Minibinder design against the Holliday junction resolvase RuvX

Target, RuvX from the Cyanobacteriota/Melainabacteria group: MILAIDPGKDKTGLAVLDEKAAIIDKLVVFARNLPATIQEYTKKHSITEVVIGQSAAGQILAKKLQAESSNIKLSFVSEKNSSLEARQRYWQENKPRGLWKLIPSSLRIPPVPVDDWAAVILGERHLKG

Starting binder: SYDEIRRRVSASAEKVRIGGRNEPEVRARNRSDYPVDVRVRLREAGETEFVTFDFVIPAGGRLFVTFDRRGVAVVEVFFYVLGELIKKKRINLQ

The predicted pose of the binder on its target:
């Protein structure tokens, strides 16, 4: 399985995908809880590879992970348009209802953080190419 | 000594094919008893600028990383101990 991470300033998205890109788990956590959450997920799942968005925050995270556990494979993936794709994916999985239908899709901001969907997008990019 | 650490670090790089993309995969090994700072620099064919990534390899550890960067022609790996450059390796990719 892979662990995909979308690092952010305050919040971070996590996703666990299998080799067929099936979503096993996903979560949004506060950045302060990220180290403990990664540790919990690597114990709970058979993680063979960590996939991280190739950004300044992602590079910092990768350096920290490498310093703490040097035996796991790391892969950087593009974050290009990942926030936009995560918003689109949220609405695909949670079809807008009621007054939300009146808002043009380009203006519909999800009512919840979608950092977990951003992590899913990164994992899918790595597995599917 | 730095010479002992120098002899115990190594690096390699290759292009790996993922879904029709050739991406650089870098491996480094630290067989020394000390943590080593590592700088990886990547340069695309026909370009003069490098993009830089920094890591730490614990004593006895390794680096195994794939980068999201197409058309990389040169990989450089720099090893530092306490801010001192102890080894540099330049790898030309196809």
């Amino acid at each position: 399985m892979i662990l995909a991470i979308d690092p952010g300033k305050d919040k971070t998205g996590l996703a666990v995908l299998d080799e067929k890109a099936a979503i096993i788990d996903k979560l949004v956590v506060f950045a302060r809880n990220l180290p403990a959450t990664i540790q919990e997920y690597t114990k709970k799942h058979s993680i063979t590879e960590v996939v991280i968005g190739q950004s300044a925050a992602g590079q910092i995270l990768a350096k920290k992970l490498q310093a703490e556990s040097s035996n796991i494979k790391l892969s950087f993936v593009s974050e290009k348009n990942s926030s936009l794709e995560a918003r689109q994916r949220y609405w695909q999985e949670n079809k807008p209802r009621g007054l939300w239908k009146l808002i043009p899709s380009s203006l519909r901001i999800p009512p919840v953080p979608v950092d977990d969907w951003a992590a899913v997008i990164l994992g899918e990019r790595h597995l599917k190419g | 000594s730095y010479d002992e650490i120098r002899r115990r670090v190594s690096a390699s790089a290759e292009k790996v094919r993922i879904g029709g993309r050739n991406e650089p995969e870098v491996r480094a090994r630290n067989r020394s008893d000390y943590p080593v700072d590592v700088r990886v620099r990547l340069r695309e064919a026909g370009e003069t600028e490098f993009v830089t990534f920094d890591f730490v390899i614990p004593a006895g550890g390794r680096l195994f990383v794939t980068f999201d960067r197409r058309g990389v022609a040169v990989v450089e790996v720099f090893f530092y101990v306490l801010g001192e450059l102890i080894k540099k390796k330049r790898i030309n990719l196809q």

All structures and outcomes here were computed predictions, and none was tested in the laboratory.

Round 1 made the replacements F64->W and D68->S in the starting binder. F64 had rested against target K73 and paired backbones with L74, while D68 had contacted target Q54, V77 and S78. For binding the target, the pair presumably made the binder superior, and this design became the parent. W64 kept the same partners, S68 kept its hydrogen bonds with less packing, and binder R21 gained a hydrogen bond to the backbone of target R125. Neither replacement could be credited alone.

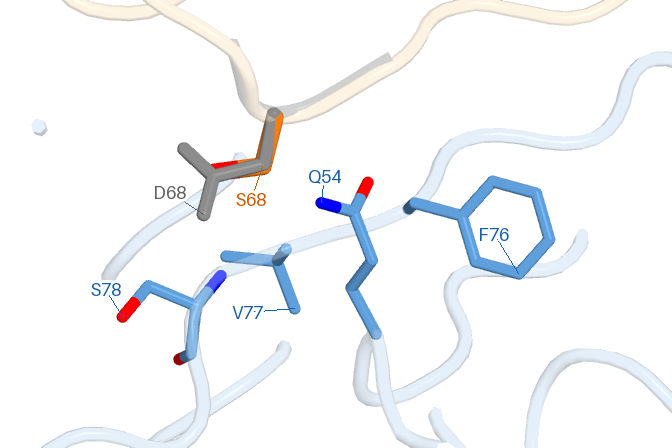
D68->S beside target Q54, F76, V77 and S78, with the old side chain gray, the new one orange and the target blue. Here and below, any dashes link polar atoms that lie close in one sampled model; the text counts only contacts that most of the models share.

Round 2 tried P58->D and F67->L, where the proline had lain against target S70 and the phenylalanine against target F76. Predicted affinity fell sharply, and the parent was kept. The model could no longer place the binder reliably. Losing either a rigid loop residue or an aromatic contact might have been responsible.

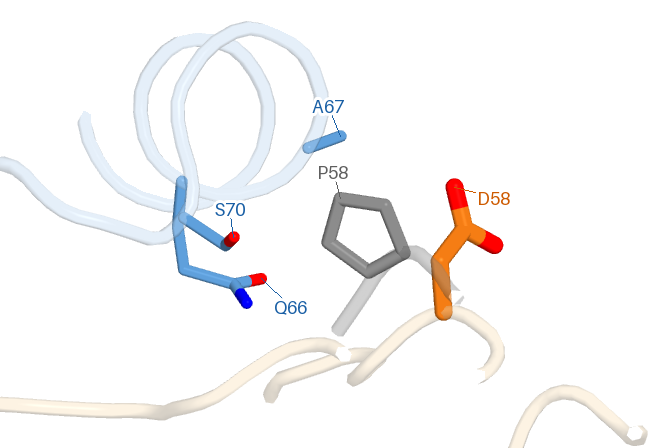
P58->D with target Q66, A67 and S70.

Round 3 tested V51->Q, at a strand position with no consistent target contact. The model expected improved binding, and the replacement was carried forward. Q51 only grazed target Q54, and binder R21 lost its bond to R125. A longer, polar side chain may have suited the neighboring glutamine, but the contacts explained little.

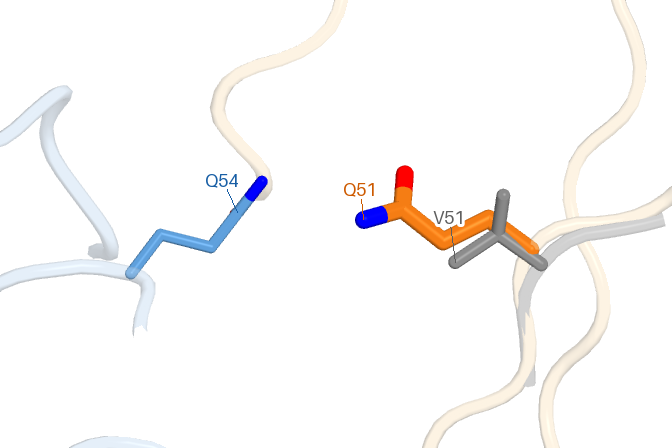
V51->Q with target Q54.

Round 4 made the reversal S68->D. The serine had touched target V77 and bonded to Q54 through its own backbone. Affinity probably stayed put, so the parent stood. D68 added packing on target Q54, F76 and S78 and a bond to the S78 backbone, apparently without net benefit.

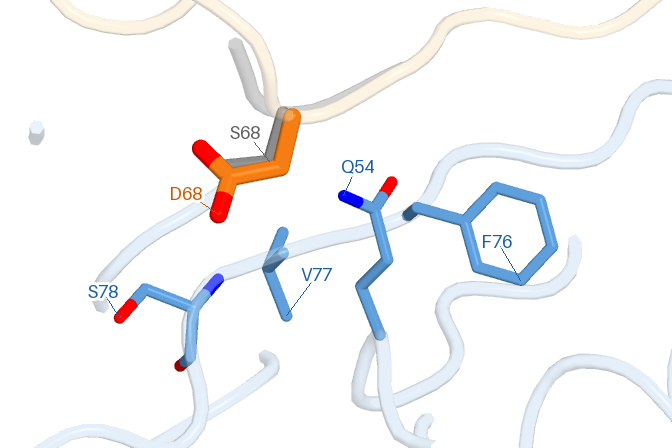
S68->D with target Q54, F76, V77 and S78.

Round 5 combined T52->E with S68->D. T52 had brushed target Q59, and S68 had met Q54 and V77. In predicted binding, the result was on par with the parent and was not adopted. E52 still only brushed Q59, and D68 behaved as in round 4, suggesting that position 52 was peripheral enough to tolerate a negative charge.

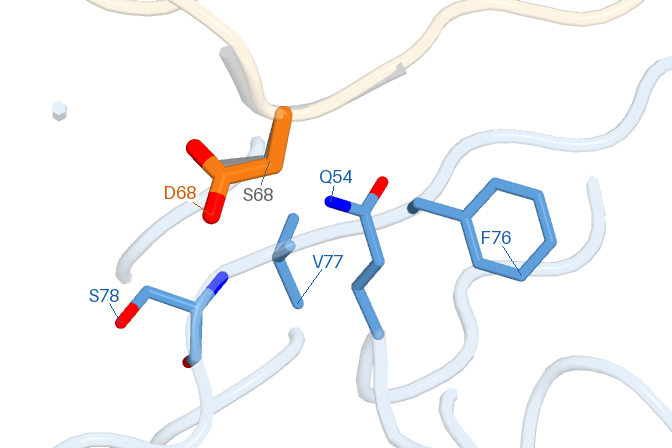
S68->D near target Q54, F76, V77 and S78.

Round 6 paired S68->D with R69->M. S68 had the same two partners, while neighboring R69 had no steady hold on the target. Computed affinity rose greatly, and this design became the parent. D68 gained a bond to the backbone of target S78. M69 made no lasting contact, but binder R21 now bonded to the backbones of target R125 and H126, and binder Q51 to target Q54. Since S68->D alone had been neutral, the gain pointed to M69, by itself or with D68. It may have acted indirectly, by settling the loop or removing a positive charge facing a lysine-rich target.

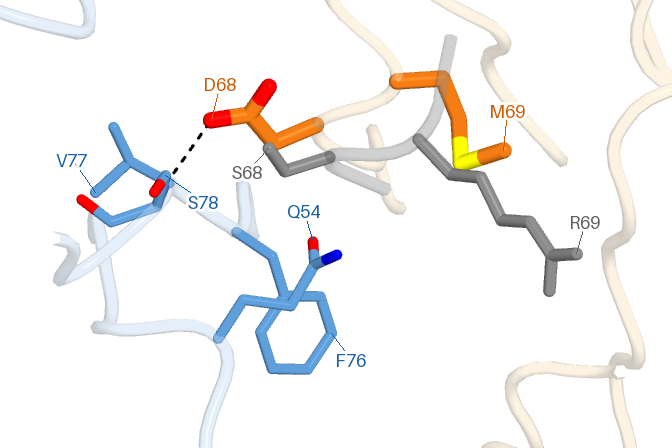
S68->D and R69->M with target Q54, F76, V77 and S78.

Round 7 tried F53->Y, on a ring that had packed against target Q54, Q59 and F76. The model expected essentially unaltered binding, and F53 was retained. Y53 kept Q59 and F76 and traded packing on Q54 for a hydrogen bond. This partly polar patch seemed to accept either ring.

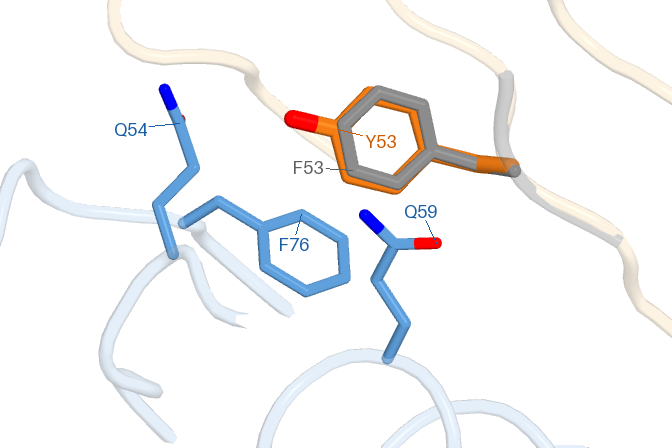
F53->Y with target Q54, Q59 and F76.

Round 8 introduced P58->K and G60->K. P58 had leaned on target S70, and G60 had no regular partner. Affinity probably decreased a great deal, and both were dropped. K58 bonded to the backbone of target E68 and K60 found no partner, while binder R21 lost target H126 and G129 contacts and Q51 lost its bond to Q54. Proline and glycine often shape turns, so the lysines may have distorted this one.

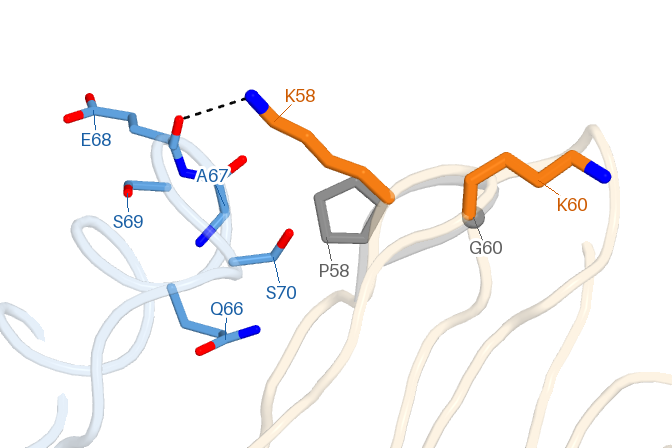
P58->K and G60->K with target Q66, A67, E68, S69 and S70.

Round 9 tested D68->E. The aspartate had packed on target V77 and S78 and formed hydrogen bonds with Q54 and S78. This presumably made the binder inferior to the parent, which was kept. E68 held V77 and S78, but its backbone bond to Q54 disappeared, as did the packing of binder R21 on target G129. Serine and aspartate had both preserved the Q54 bond, so the loop likely needed a short side chain.

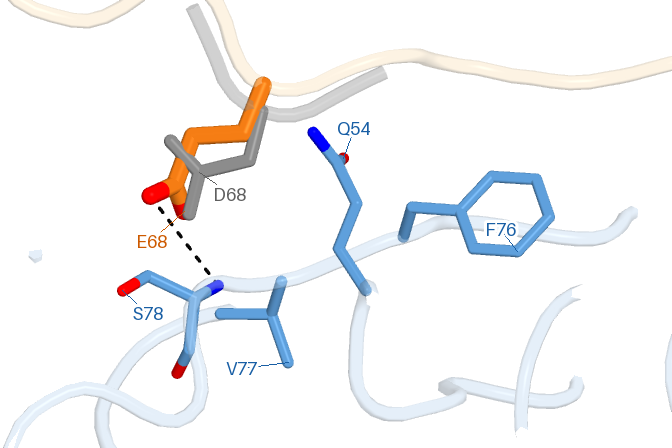
D68->E with target Q54, F76, V77 and S78.

Round 10 made I57->N, at a strand residue that had only skimmed target Q66. Modelled affinity fell steeply, and I57 stayed. N57 skimmed Q66 and S70, while binder R21, Q51 and F55 lost interactions with target H126, Q54 and F76, respectively. Such scattered losses suggested that the hydrophobic isoleucine had supported the binder's own fold.

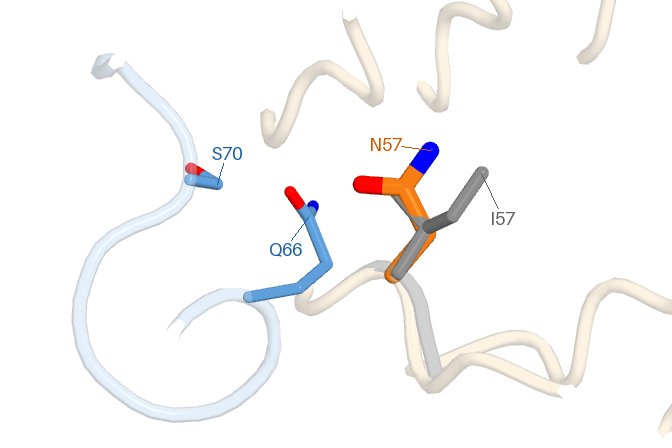
I57->N with target Q66 and S70.

Round 11 combined G19->R and T52->H. G19 had lightly touched the target's tail from H126 to G129, and T52 had grazed Q59. The model expected greatly diminished binding, so the parent stood. R19 had no stable contact, H52 still grazed Q59, and the hydrogen bonds from binder R21 and Q51 vanished. Arginine may have been too bulky for a loop so near the tail, though histidine's share was unknown.

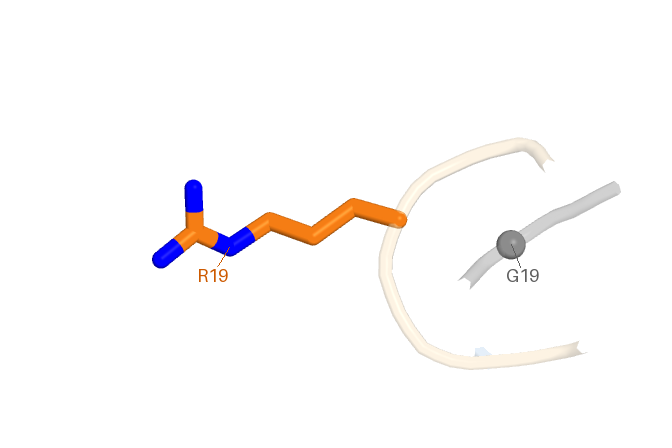
G19->R, with the old binder laid onto the new pose and no target residue near enough to draw.

Round 12 tried V65->W, where valine had nestled against target L74 and F76. Affinity probably decreased substantially, and the replacement was discarded. W65 kept both partners, reached target A62 and Q66, and hydrogen-bonded to Q66, but binder F55 and L63 lost their packing on that glutamine. The large ring seemed to crowd out its neighbors.

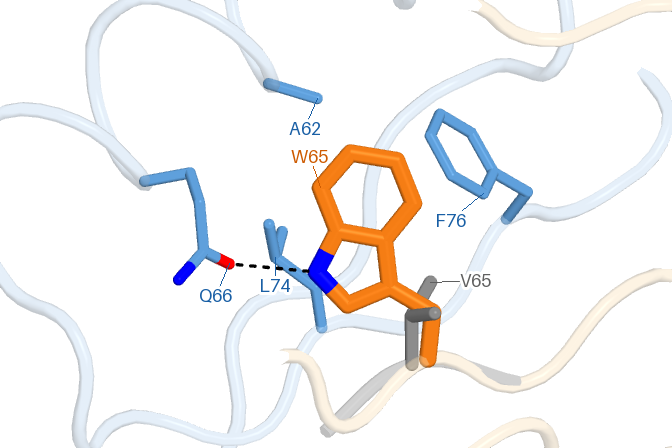
V65->W with target A62, Q66, L74 and F76.

Round 13 made R21->E and F67->I. R21 had bonded to the backbones of target R125 and H126 and packed on H126 and G129, while F67 had rested on target F76. The pair presumably left the binder far inferior to the parent and was not kept. E21 lost steady contact, I67 only grazed Q54 and F76, and binder Q51, F55 and R70 also lost interactions. Glutamate cannot donate hydrogen bonds to backbone carbonyls as arginine does, and isoleucine lacks a ring, so both may have contributed.

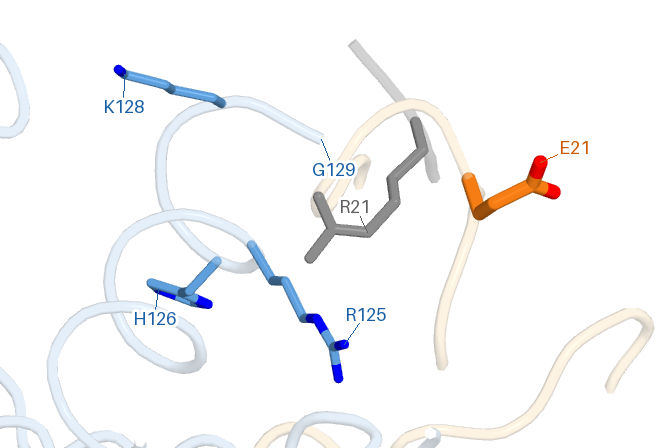
R21->E with target R125, H126, K128 and G129.

Round 14 tested D54->E and V56->M. Both old residues had brushed target K63, and V56 also Q66 and A67. Predicted affinity dropped markedly, leaving the parent in place. E54 still brushed K63 and M56 packed on A67, but binder R21 lost H126 and G129 contacts and Q51 its bond to Q54. The longer side chains may have nudged the binder out of position.

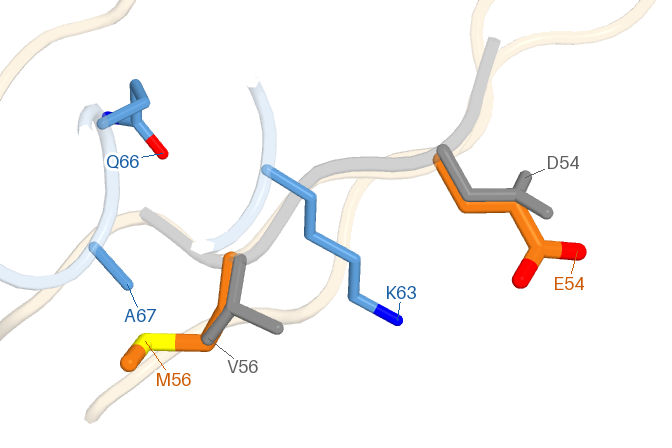
V56->M and D54->E with target K63, Q66 and A67.

Round 15 tried F67->Y, on the ring lying against target F76. The model expected about the same binding, and F67 was retained. Y67 kept that contact, and binder F55 picked up target A62. Preserving the aromatic ring was probably sufficient.

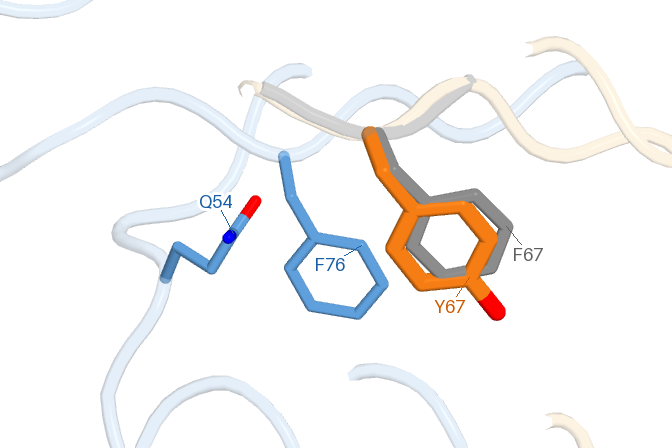
F67->Y with target Q54 and F76.

Round 16 made R62->N. The arginine had bonded to target Q66 through its own backbone, and to the backbone of N71. Affinity probably stayed where it was, and the parent was kept. N62 still bonded to Q66 and N71 and added a backbone bond to target S70, suggesting that neither arginine's length nor its charge was essential.

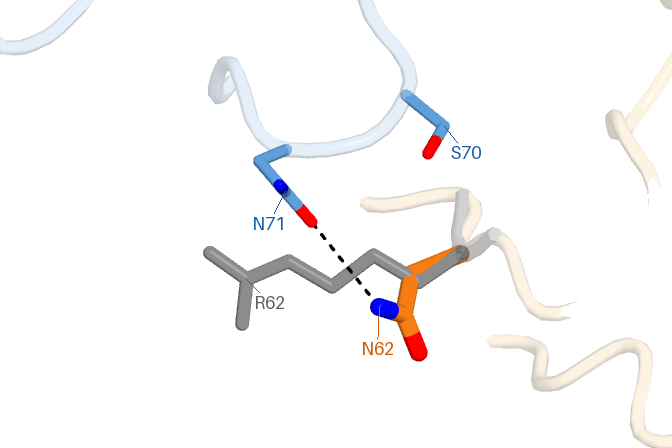
R62->N with target S70 and N71.

The best design came from round 6. It carried V51->Q, F64->W and R69->M, with D68 restored, and was predicted to bind far better than the starting binder.

Final binder: SYDEIRRRVSASAEKVRIGGRNEPEVRARNRSDYPVDVRVRLREAGETEFQTFDFVIPAGGRLWVTFDMRGVAVVEVFFYVLGELIKKKRINLQ

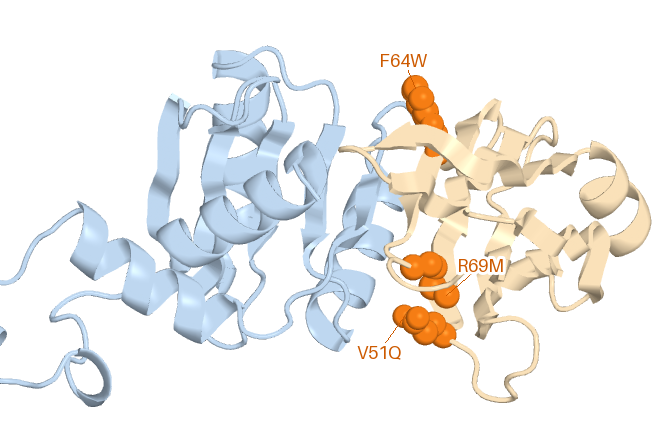
The whole final complex, with the target pale blue, the binder pale orange and side chains differing from the start as orange spheres.

The predictions favored a binder strand that paired its backbone, at W64 and T66, with target L74 and F76. Around target F76, they favored aromatic rings at binder 53 and 67 (phenylalanine or tyrosine) and compact valine at 65, leaving room for F55 and L63 against target Q66. Polar contacts framed this core: binder E25 formed a salt bridge with target K73, Q51 bonded to Q54, and R21 held the backbone of the target's tail. Binder position 68 suited a short polar residue, 69 favored methionine over arginine alongside D68, and 62 accepted arginine or asparagine.

The predictions argued against tryptophan at binder 65, asparagine in place of hydrophobic I57, and glutamate at 68. They also disfavored designs that replaced G19, R21, P58 or G60, removed the ring at 67, or lengthened 54 and 56, although those replacements were only tested in pairs.